Sequence changes in a nanobody against a Paenibacillaceae heme oxygenase

The starting design is a nanobody (VHH) of 116 residues, and it has no well-defined position on its target, a biliverdin-producing heme oxygenase from Paenibacillaceae. All structures and outcomes here come from computer prediction rather than measurement.

Target sequence: MGSTIMERLRQETAEQHERMEENRYARGIMAGSLDRAGYRRYLELFYGFIRPAEERIYPDAQLQAQGLDEGARRKAPLLERDLQALGLGADEIGRLPRCGELPDLSTPARKLGYLYVLEGSTLGGQIISRKLAASLGLEPDSGLRYFHAYGDDTRSRWLEMRSLIQQGSQGQEDETVAAARETFALLERWVEASA

Starting nanobody: QVQLQESGGGLVQAGGSLRLSCVASGRSISNDDMVWFRQAPGKERKFVAAIHDKVTVYAESVKGRFTISRDNAKNTVHLQMNSLKPEDTAVYYCHSEDVLRRKGYWGKGTQVTVSS

Predicted structure:
């Protein structure tokens, strides 16, 4: 019985996934010790990576034809609202550093690898959101929109994304896996270099 | 340990219906993502349908014809297959995914053959 693309993705990114959970921001959140300034910095780093990545993956006519709801999946606007709620003005957000080393997102199959990483992270984001709410007194409207993600719909949105990846990566699974691994590695490097 | 057992396959004429069942033992599947896959001879395994809680997702090729459902009291997932076509001929596999424990389980499959 051969491995499905989702089994490959899970197995071949497991090490990278673990390393992302071990960065000092993630550890601080789980320990309840990351303060508001540290949390804002973490969001700035995600914004610096996700904003330019989304400019490269969207719009995509092929993925839209396969059922991708791009408006629902965009995360940069959520990060912008969180940063504003945490005290940054529009000019400050516009001047935040952007990651210059992004994964190769030139094909729909590679974009699905990116989406595996970012959409898969929304499951762990539910735990992070509850930790931050408890430690910093935050709510979605005051800085937790990104980690709150789809709220009660997060598992159903993941199930939909799994279906899209399984169907959309057929015949190009190696590219999807490579892009997912690149996404984890480059995001980790970006977060660690800016710590 | 955890076992998934499919049943309900068989031979059916085009336009007919079959209902597949997958019974789990060894753990509760109520919190799992439950998935049906199918594999035609010489082809890769392909997604058919999935369910988590009450949310369902279908491959485009089966939308409107197949219905996935779950009976948690019987620890069972079903696939109702209507308006069957010869292209639906395959071995159908039940798959349970425990996302939090990062484990997946497969059934042994059940053959569905649709004659023209």
């Amino acid at each position: 019985m051969g491995s499905t693309i989702m089994e490959r993705l899970r197995q071949e990114t497991a090490e990278q996934h673990e390393r992302m959970e071990e960065n000092r921001y993630a550890r601080g959140i789980m320990a309840g010790s990351l303060d508001r300034a540290g949390y804002r910095r973490y969001l700035e780093l995600f914004y610096g990576f996700i904003r330019p990545a989304e400019e490269r993956i969207y719009p995509d006519a092929q993925l839209q034809a396969q059922g991708l709801d791009e408006g629902a999946r965009r995360k940069a606007p959520l990060l912008e609202r969180d940063l504003q709620a945490l005290g940054l003005g529009a000019d400050e957000i516009g001047r935040l550093p952007r990651c210059g080393e992004l994964p190769d997102l030139s094909t729909p199959a590679r974009k699905l690898g990116y989406l595996y990483v970012l959409e898969g992270s929304t499951l762990g984001g539910q735990i992070i959101s509850r930790k931050l709410a408890a430690s910093l007194g935050l709510e979605p409207d005051s800085g937790l929109r990104y980690f709150h993600a789809y709220g009660d719909d997060t598992r159903s949105r993941w199930l939909e994304m799994r279906s899209l990846i399984q169907q959309g990566s057929q015949g190009q699974e190696d590219e999807t896996v490579a892009a997912a691994r690149e996404t984890f590695a480059l995001l980790e490097r970006w977060v660690e270099a800016s710590a | 340990q955890v076992q998934l057992q499919e049943s309900g396959g068989g031979l059916v004429q085009a336009g007919g219906s079959l209902r597949l069942s997958c019974v789990a033992s060894g753990r509760s599947i109520s919190n799992d993502d439950m998935v049906w896959f199918r594999q035609a001879p010489g082809k890769e395994r392909k997604f058919v349908a999935a369910i988590h809680d009450k949310v369902t997702v279908y491959a485009e090729s089966v939308k409107g014809r197949f219905t996935i459902s779950r009976d948690n009291a019987k620890n069972t997932v079903h696939l109702q297959m209507n308006s069957l076509k010869p292209e639906d001929t395959a071995v159908y596999y039940c798959h349970s995914e425990d996302v939090l424990r990062r484990k997946g389980y497969w059934g042994k499959g059940t053959q569905v053959t649709v004659s023209s």

Numbering runs sequentially along each chain, not by an antibody scheme. Every change is in the nanobody, and each round is compared with the parent sequence, meaning the best design so far.

Round 1 makes p.His52Trp in CDR2, where the histidine has no reliable contacts to describe. The variant ranks worse. The larger ring leaves the pose uncertain, so there is no interface from which to read a cause.

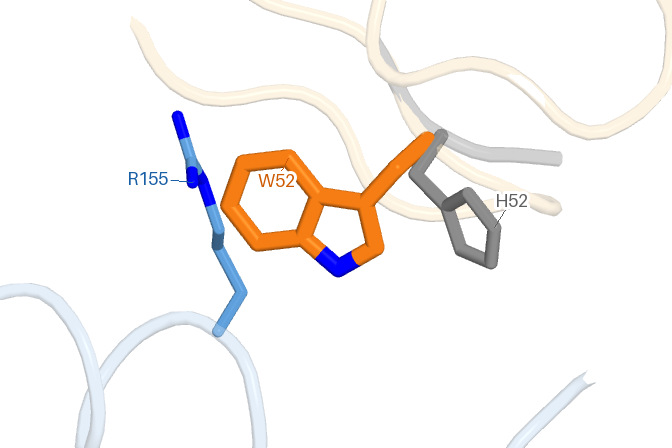
The p.His52Trp site near target Arg155, with the old binder laid onto the new pose, the old side chain gray, the new one orange and target residues blue. Each close-up shows one of several predicted models, with close polar atoms joined by dashes; the text counts only contacts that most of the models share.

Round 2 tries p.Tyr58Trp, enlarging a CDR2 aromatic that has no established partner. This is predicted to be deleterious, and the nanobody still has no settled place on the target.

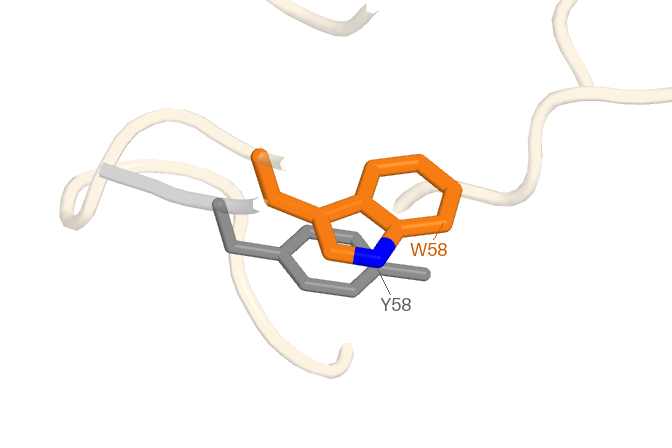
The p.Tyr58Trp site, with no target residue near enough to draw.

In round 3, p.Val57Tyr puts a phenol ring in place of the neighboring valine, whose contacts are equally undefined. It ranks worse, again without a dependable pose to explain why.

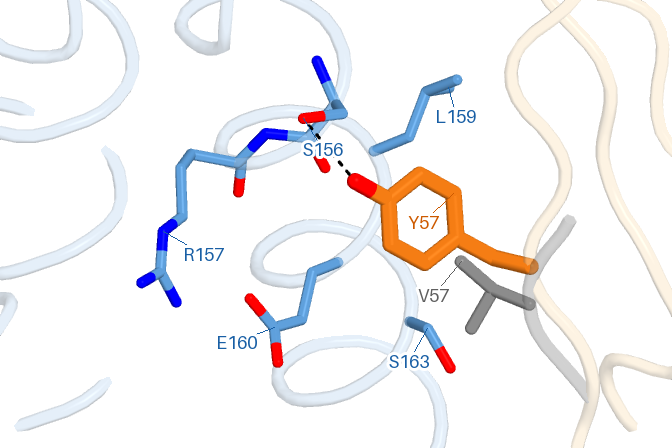
The p.Val57Tyr site with target Ser156, Arg157, Leu159, Glu160 and Ser163.

Round 4 moves to CDR3 with p.Arg102Trp, trading a flexible cation with no known partner for a rigid aromatic. The prediction is deleterious, and the docking remains unresolved.

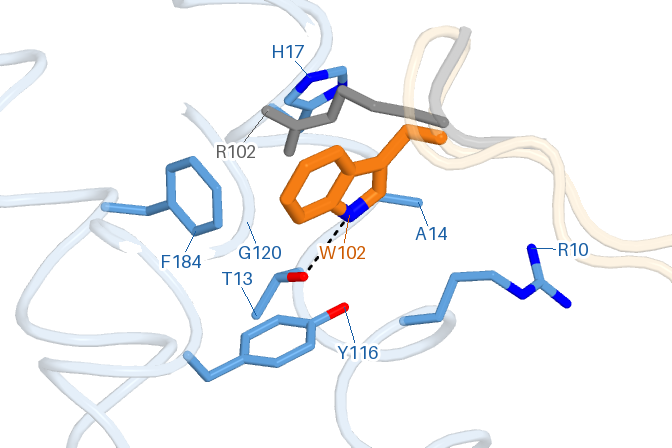
The p.Arg102Trp site, with the old binder laid onto the new pose, among target residues including Arg10, His17 and Tyr116.

Round 5, p.Gly104Ala, adds a methyl group at a CDR3 glycine with no assignable contacts. The design ranks worse. Alanine allows fewer backbone conformations, which might not suit the loop, but the pose is too uncertain to say.

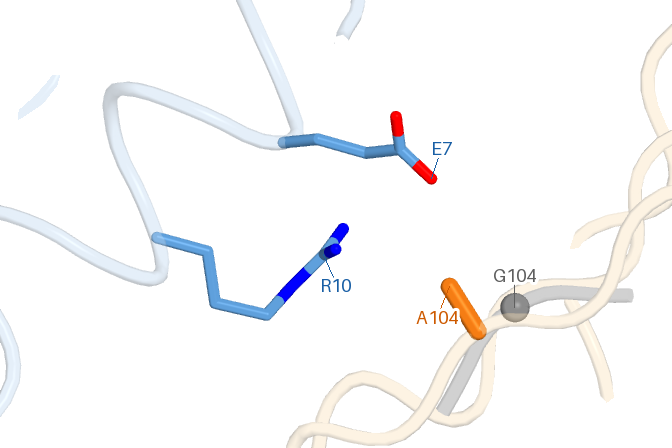
The p.Gly104Ala site with target Glu7 and Arg10.

Round 6 returns to the still unplaced arginine with p.Arg102His. This shorter, mostly neutral side chain is predicted to be deleterious and brings no trustworthy pose.

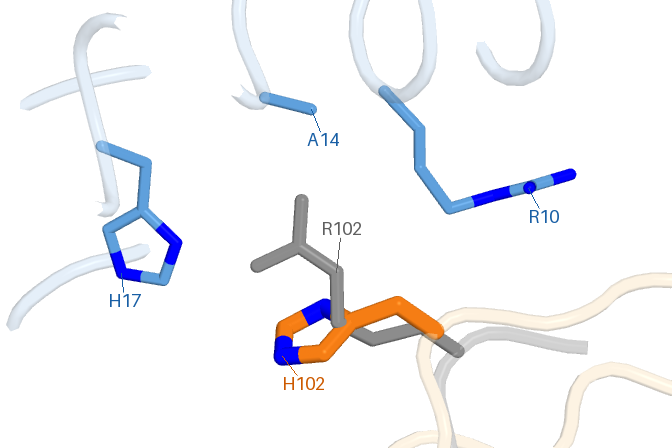
The p.Arg102His site with target Arg10, Ala14 and His17.

In round 7, p.Tyr58Asn replaces the CDR2 tyrosine, still without defined contacts, with a small amide. It ranks worse and the placement stays uncertain. Neither a larger nor a smaller residue has helped here, and the parent sequence remains the starting design.

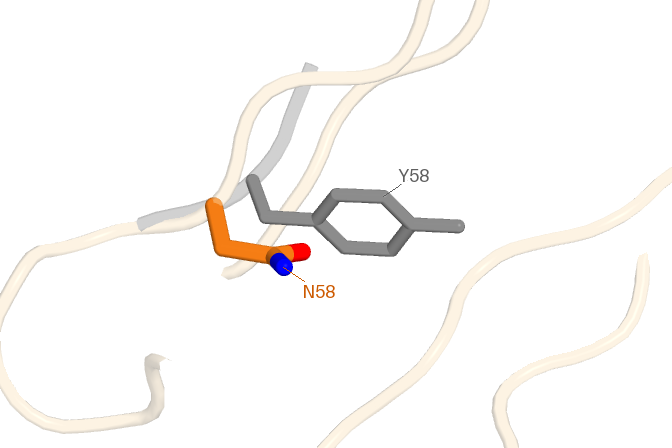
The p.Tyr58Asn site, with no target residue within drawing range.

Round 8 makes p.Asn31Asp in CDR1, converting an amide with no reliable contacts into a carboxylate of nearly the same shape. The variant ranks better and becomes the parent sequence. There is now a credible pose, in which the backbone of Asp31 hydrogen bonds to target Arg155. Asparagine could make that bond too, so it does not explain the gain by itself. More likely, the added negative charge favors docking against a surface that carries Arg155 and Arg162.

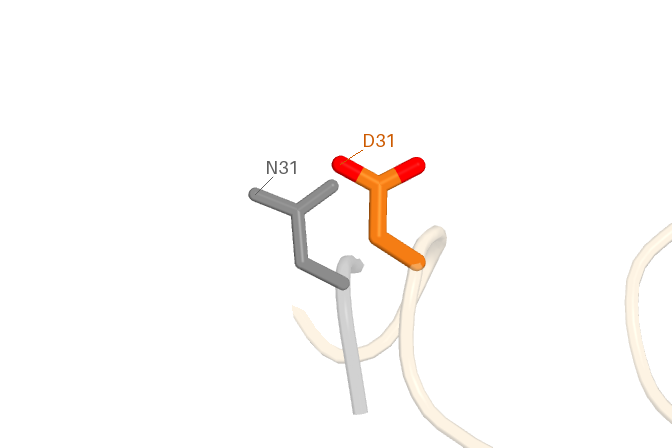
The p.Asn31Asp site, with no target residue close enough to be shown.

Round 9 tests p.Val55Thr in CDR2, where the valine rests against target Ser156. It ranks far better, and Thr55 joins Asp31 in the parent sequence. The threonine keeps Ser156 and also packs against target Leu159, while nanobody Val99 loses contact with target Trp158. Threonine retains the branched shape of valine but swaps a methyl for a hydroxyl, which plausibly suits a spot between a polar serine and a hydrophobic leucine. No new hydrogen bond appears, though, and the contacts only partly explain so large a gain.

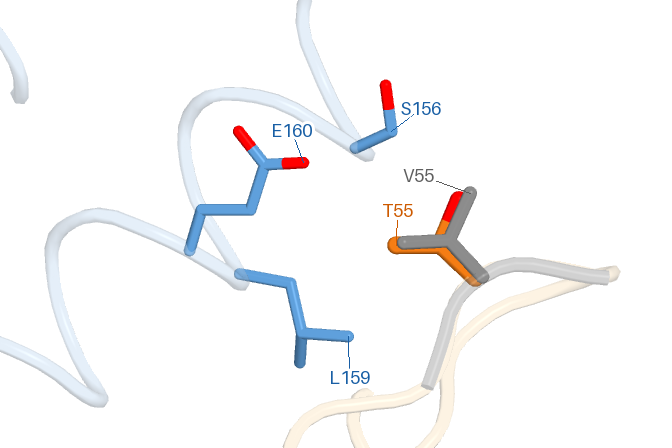
The p.Val55Thr site with target Ser156, Leu159 and Glu160.

Round 10 repeats p.His52Trp in this new background, where the histidine hydrogen bonds to target Arg155 and lies against both Arg155 and Leu159. The change is predicted to be strongly deleterious. The nanobody loses its defined pose altogether. Probably the indole is too large for the space and cannot reproduce the hydrogen bond of the imidazole.

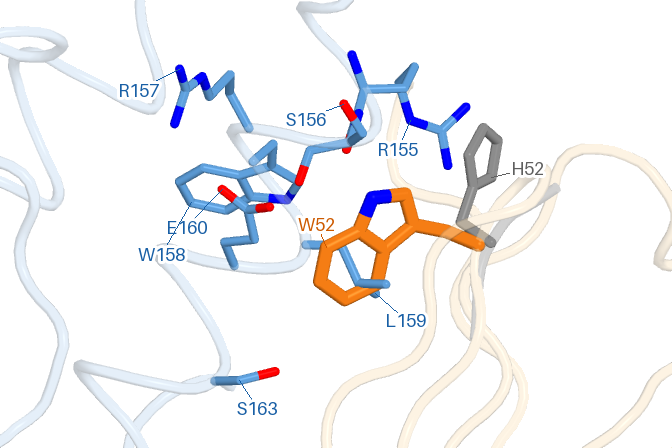
The p.His52Trp variant laid onto the earlier design's pose, with target residues including Arg155, Ser156, Trp158 and Leu159.

Round 11 makes p.Val99Glu in CDR3, at a valine that leans on target Arg155. It ranks worse. The glutamate keeps that contact, packs against and hydrogen bonds to target Trp158, and forms a salt bridge with target Arg162, so the contacts alone would suggest a gain. One possibility is that stripping water from the carboxylate costs more than these interactions return, especially as nanobody Glu97 already pairs with Arg162.

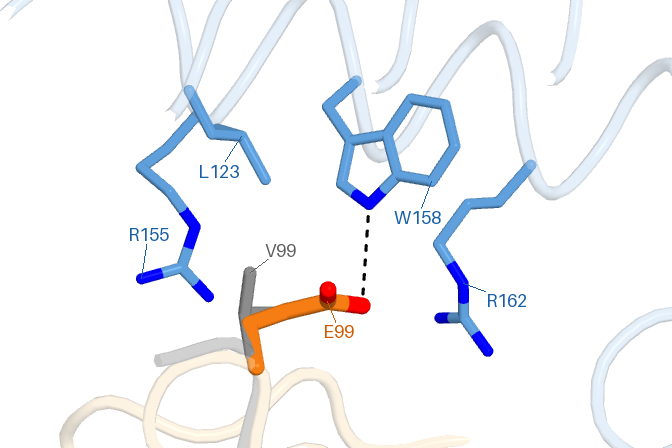
The p.Val99Glu site with target Leu123, Arg155, Trp158 and Arg162.

In round 12, p.Thr55Asp replaces the threonine that sits on target Ser156 and Leu159. The design ranks far worse. Aspartate holds on to Ser156 but gives up Leu159. It has no methyl group to offer the leucine, and it brings a negative charge near target Glu160. Taken together, the valine, threonine and aspartate results suggest that this position prefers a small, branched side chain that is polar but uncharged.

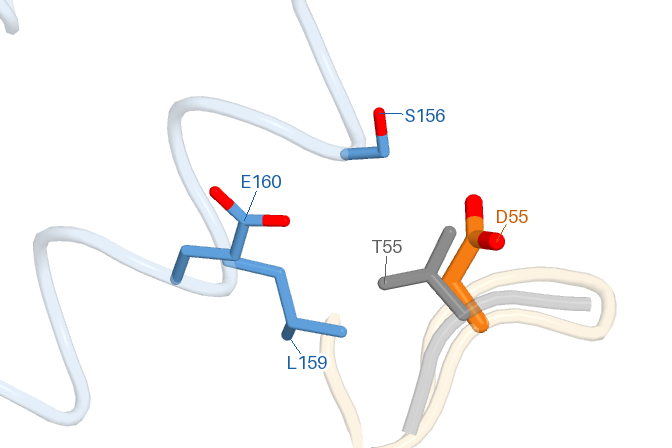
The p.Thr55Asp site with target Ser156, Leu159 and Glu160.

Round 13, p.Glu97Asp, shortens a CDR3 acid that forms salt bridges with target Arg10 and Arg162 and also packs against Arg162. This is predicted to be beneficial, and Asp97 is carried into the parent sequence. The aspartate makes the same contacts, while nanobody Arg102 stops packing against target His17. The shorter side chain may hold its charge between the arginines with less loss of freedom, but the contacts themselves do not account for the improvement.

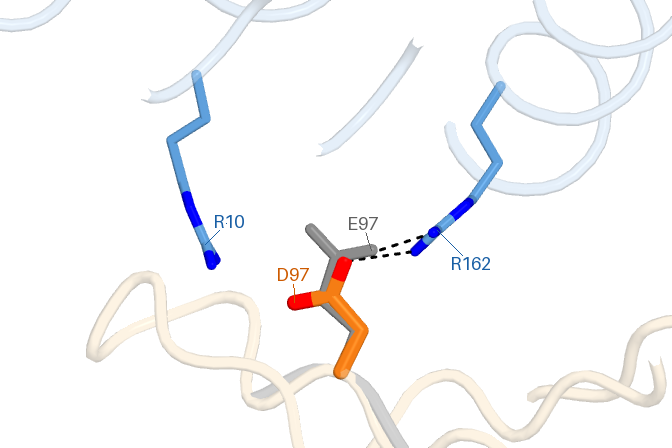
The p.Glu97Asp site with target Arg10 and Arg162.

Round 14 tries p.Asp33Ile in CDR1. The aspartate pairs its charge with target Arg155 and Arg162 and packs against Leu159 and Arg162. The variant ranks far worse. Isoleucine keeps only the packing on Arg162, and the damage spreads: nanobody Asp31 loses its backbone hydrogen bond to Arg155 and the salt bridge it has by now formed there, and nanobody Ala50 leaves Leu159. New contacts appear, with nanobody Glu44 and the Arg45 backbone hydrogen bonding to target Gln170 and nanobody His95 meeting target Thr4, but they do not compensate. The nanobody seems to shift once the acid that anchors these arginines is gone.

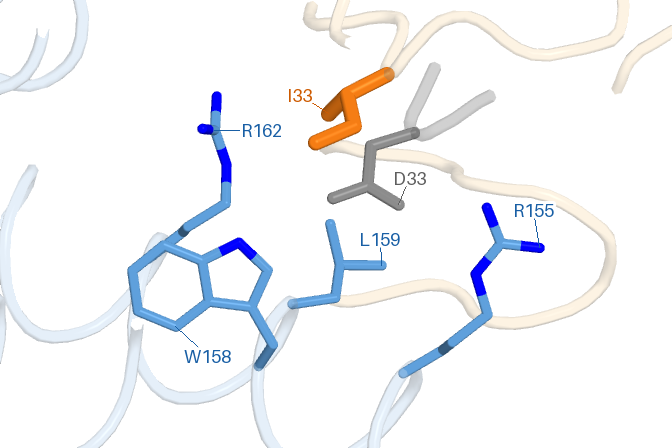
The p.Asp33Ile site with target Arg155, Trp158, Leu159 and Arg162.

Round 15 revisits p.Arg102His, now with the arginine lying against target Arg10. The prediction is strongly deleterious. Histidine only grazes target Arg10 and His17, and nanobody Val99 loses a contact it has gained with target Leu123. The side chain may be too short to take the place of arginine, letting CDR3 sit differently.

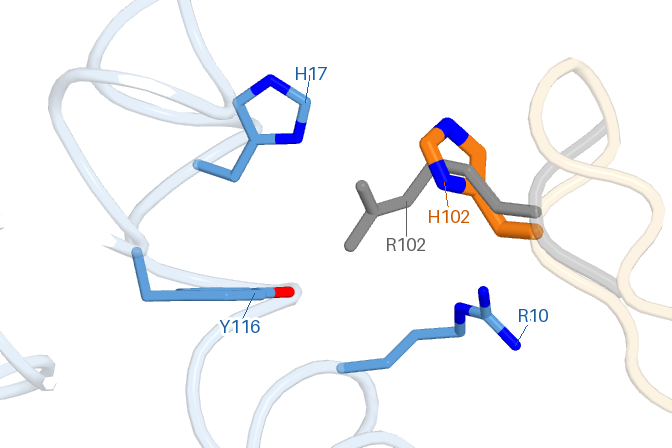
The p.Arg102His site with target Arg10, His17 and Tyr116.

Round 16 makes p.Arg102Phe, putting a hydrophobic ring in place of the same arginine on target Arg10. It too ranks far worse. Phenylalanine packs against both Arg10 and His17, so a simple loss of contact is not the explanation. Since tryptophan, histidine and phenylalanine have all ranked below arginine, its reach, flexibility or charge probably matters, although these variants cannot tell us which.

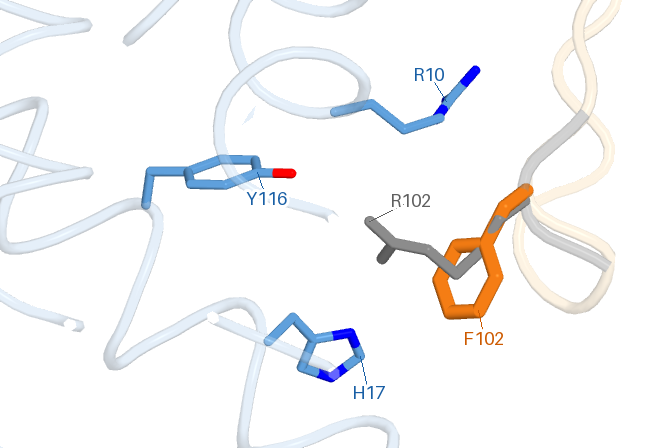
The p.Arg102Phe site with target Arg10, His17 and Tyr116.

In round 17, p.Lys103Arg exchanges one cation for another at a CDR3 position that just brushes target Arg10. The change is predicted to be neutral, and the parent sequence keeps its lysine. Arginine makes the same marginal contact, as one might expect for a conservative swap at the edge of the interface.

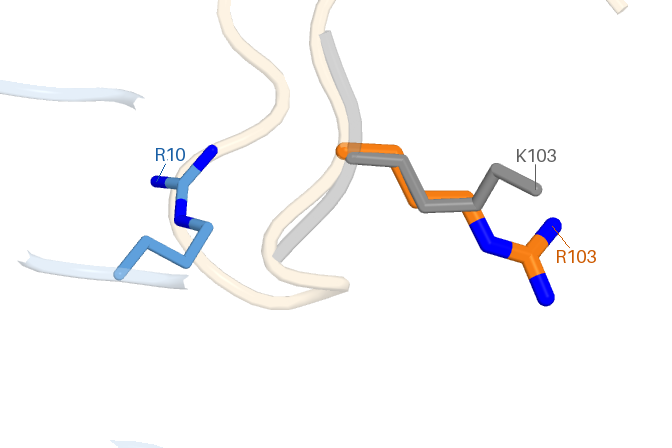
The p.Lys103Arg site with target Arg10.

The best design overall is therefore p.Asn31Asp + p.Val55Thr + p.Glu97Asp. It ranks far better than the starting nanobody and has a confidently predicted interface.

Final nanobody: QVQLQESGGGLVQAGGSLRLSCVASGRSISDDDMVWFRQAPGKERKFVAAIHDKTTVYAESVKGRFTISRDNAKNTVHLQMNSLKPEDTAVYYCHSDDVLRRKGYWGKGTQVTVSS

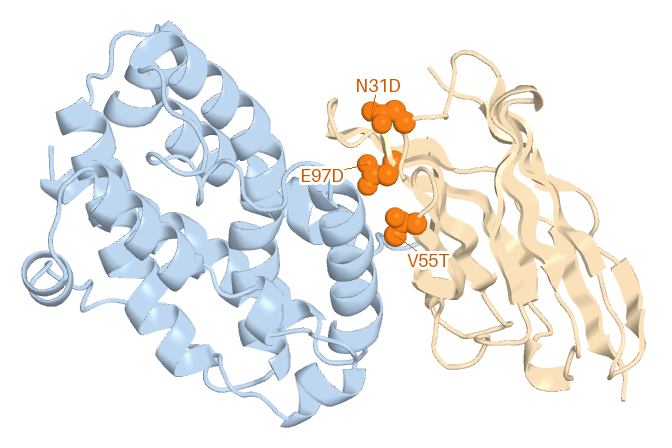
The whole final complex, with the target pale blue, the nanobody pale orange and the side chains changed by p.Asn31Asp + p.Val55Thr + p.Glu97Asp as orange spheres.

What the predictions favor against this target is, above all, short acids facing its helical arginines. Nanobody Asp31 pairs with target Arg155, Asp33 with Arg155 and Arg162, and Asp97 with Arg10 and Arg162. Around those charges, they favor compact side chains. Nanobody His52 hydrogen bonds to target Arg155 and, with Ala50, Thr55 and Val57, covers target Leu159, with position 55 best served by threonine. In CDR3, nanobody Val99 fits against target Leu123, Arg155 and Trp158, and position 102 does best with arginine lying along target Arg10. Position 103 accepts lysine or arginine.

The nanobody framework completes the modelled interface. Its Phe37 rests on target Thr4 and Gln166, and its Phe47 on Ser163, Gln166 and Gln167. Its Trp106 packs against target Thr4 and Glu7 and hydrogen bonds to the latter, and its Arg45 reaches target Met1 and the Gly2 backbone. Nanobody Glu44 lies near the like charge of target Glu173. None of these framework positions is varied in the run, so their preferences remain unknown.

The predictions argue against a bulky ring at nanobody position 52, aromatic replacements at 102, a hydrophobic residue in place of Asp33, and acids at 55 or 99. Negative charge is favored only at particular positions, and extra contacts, even a new salt bridge, do not guarantee stronger predicted binding.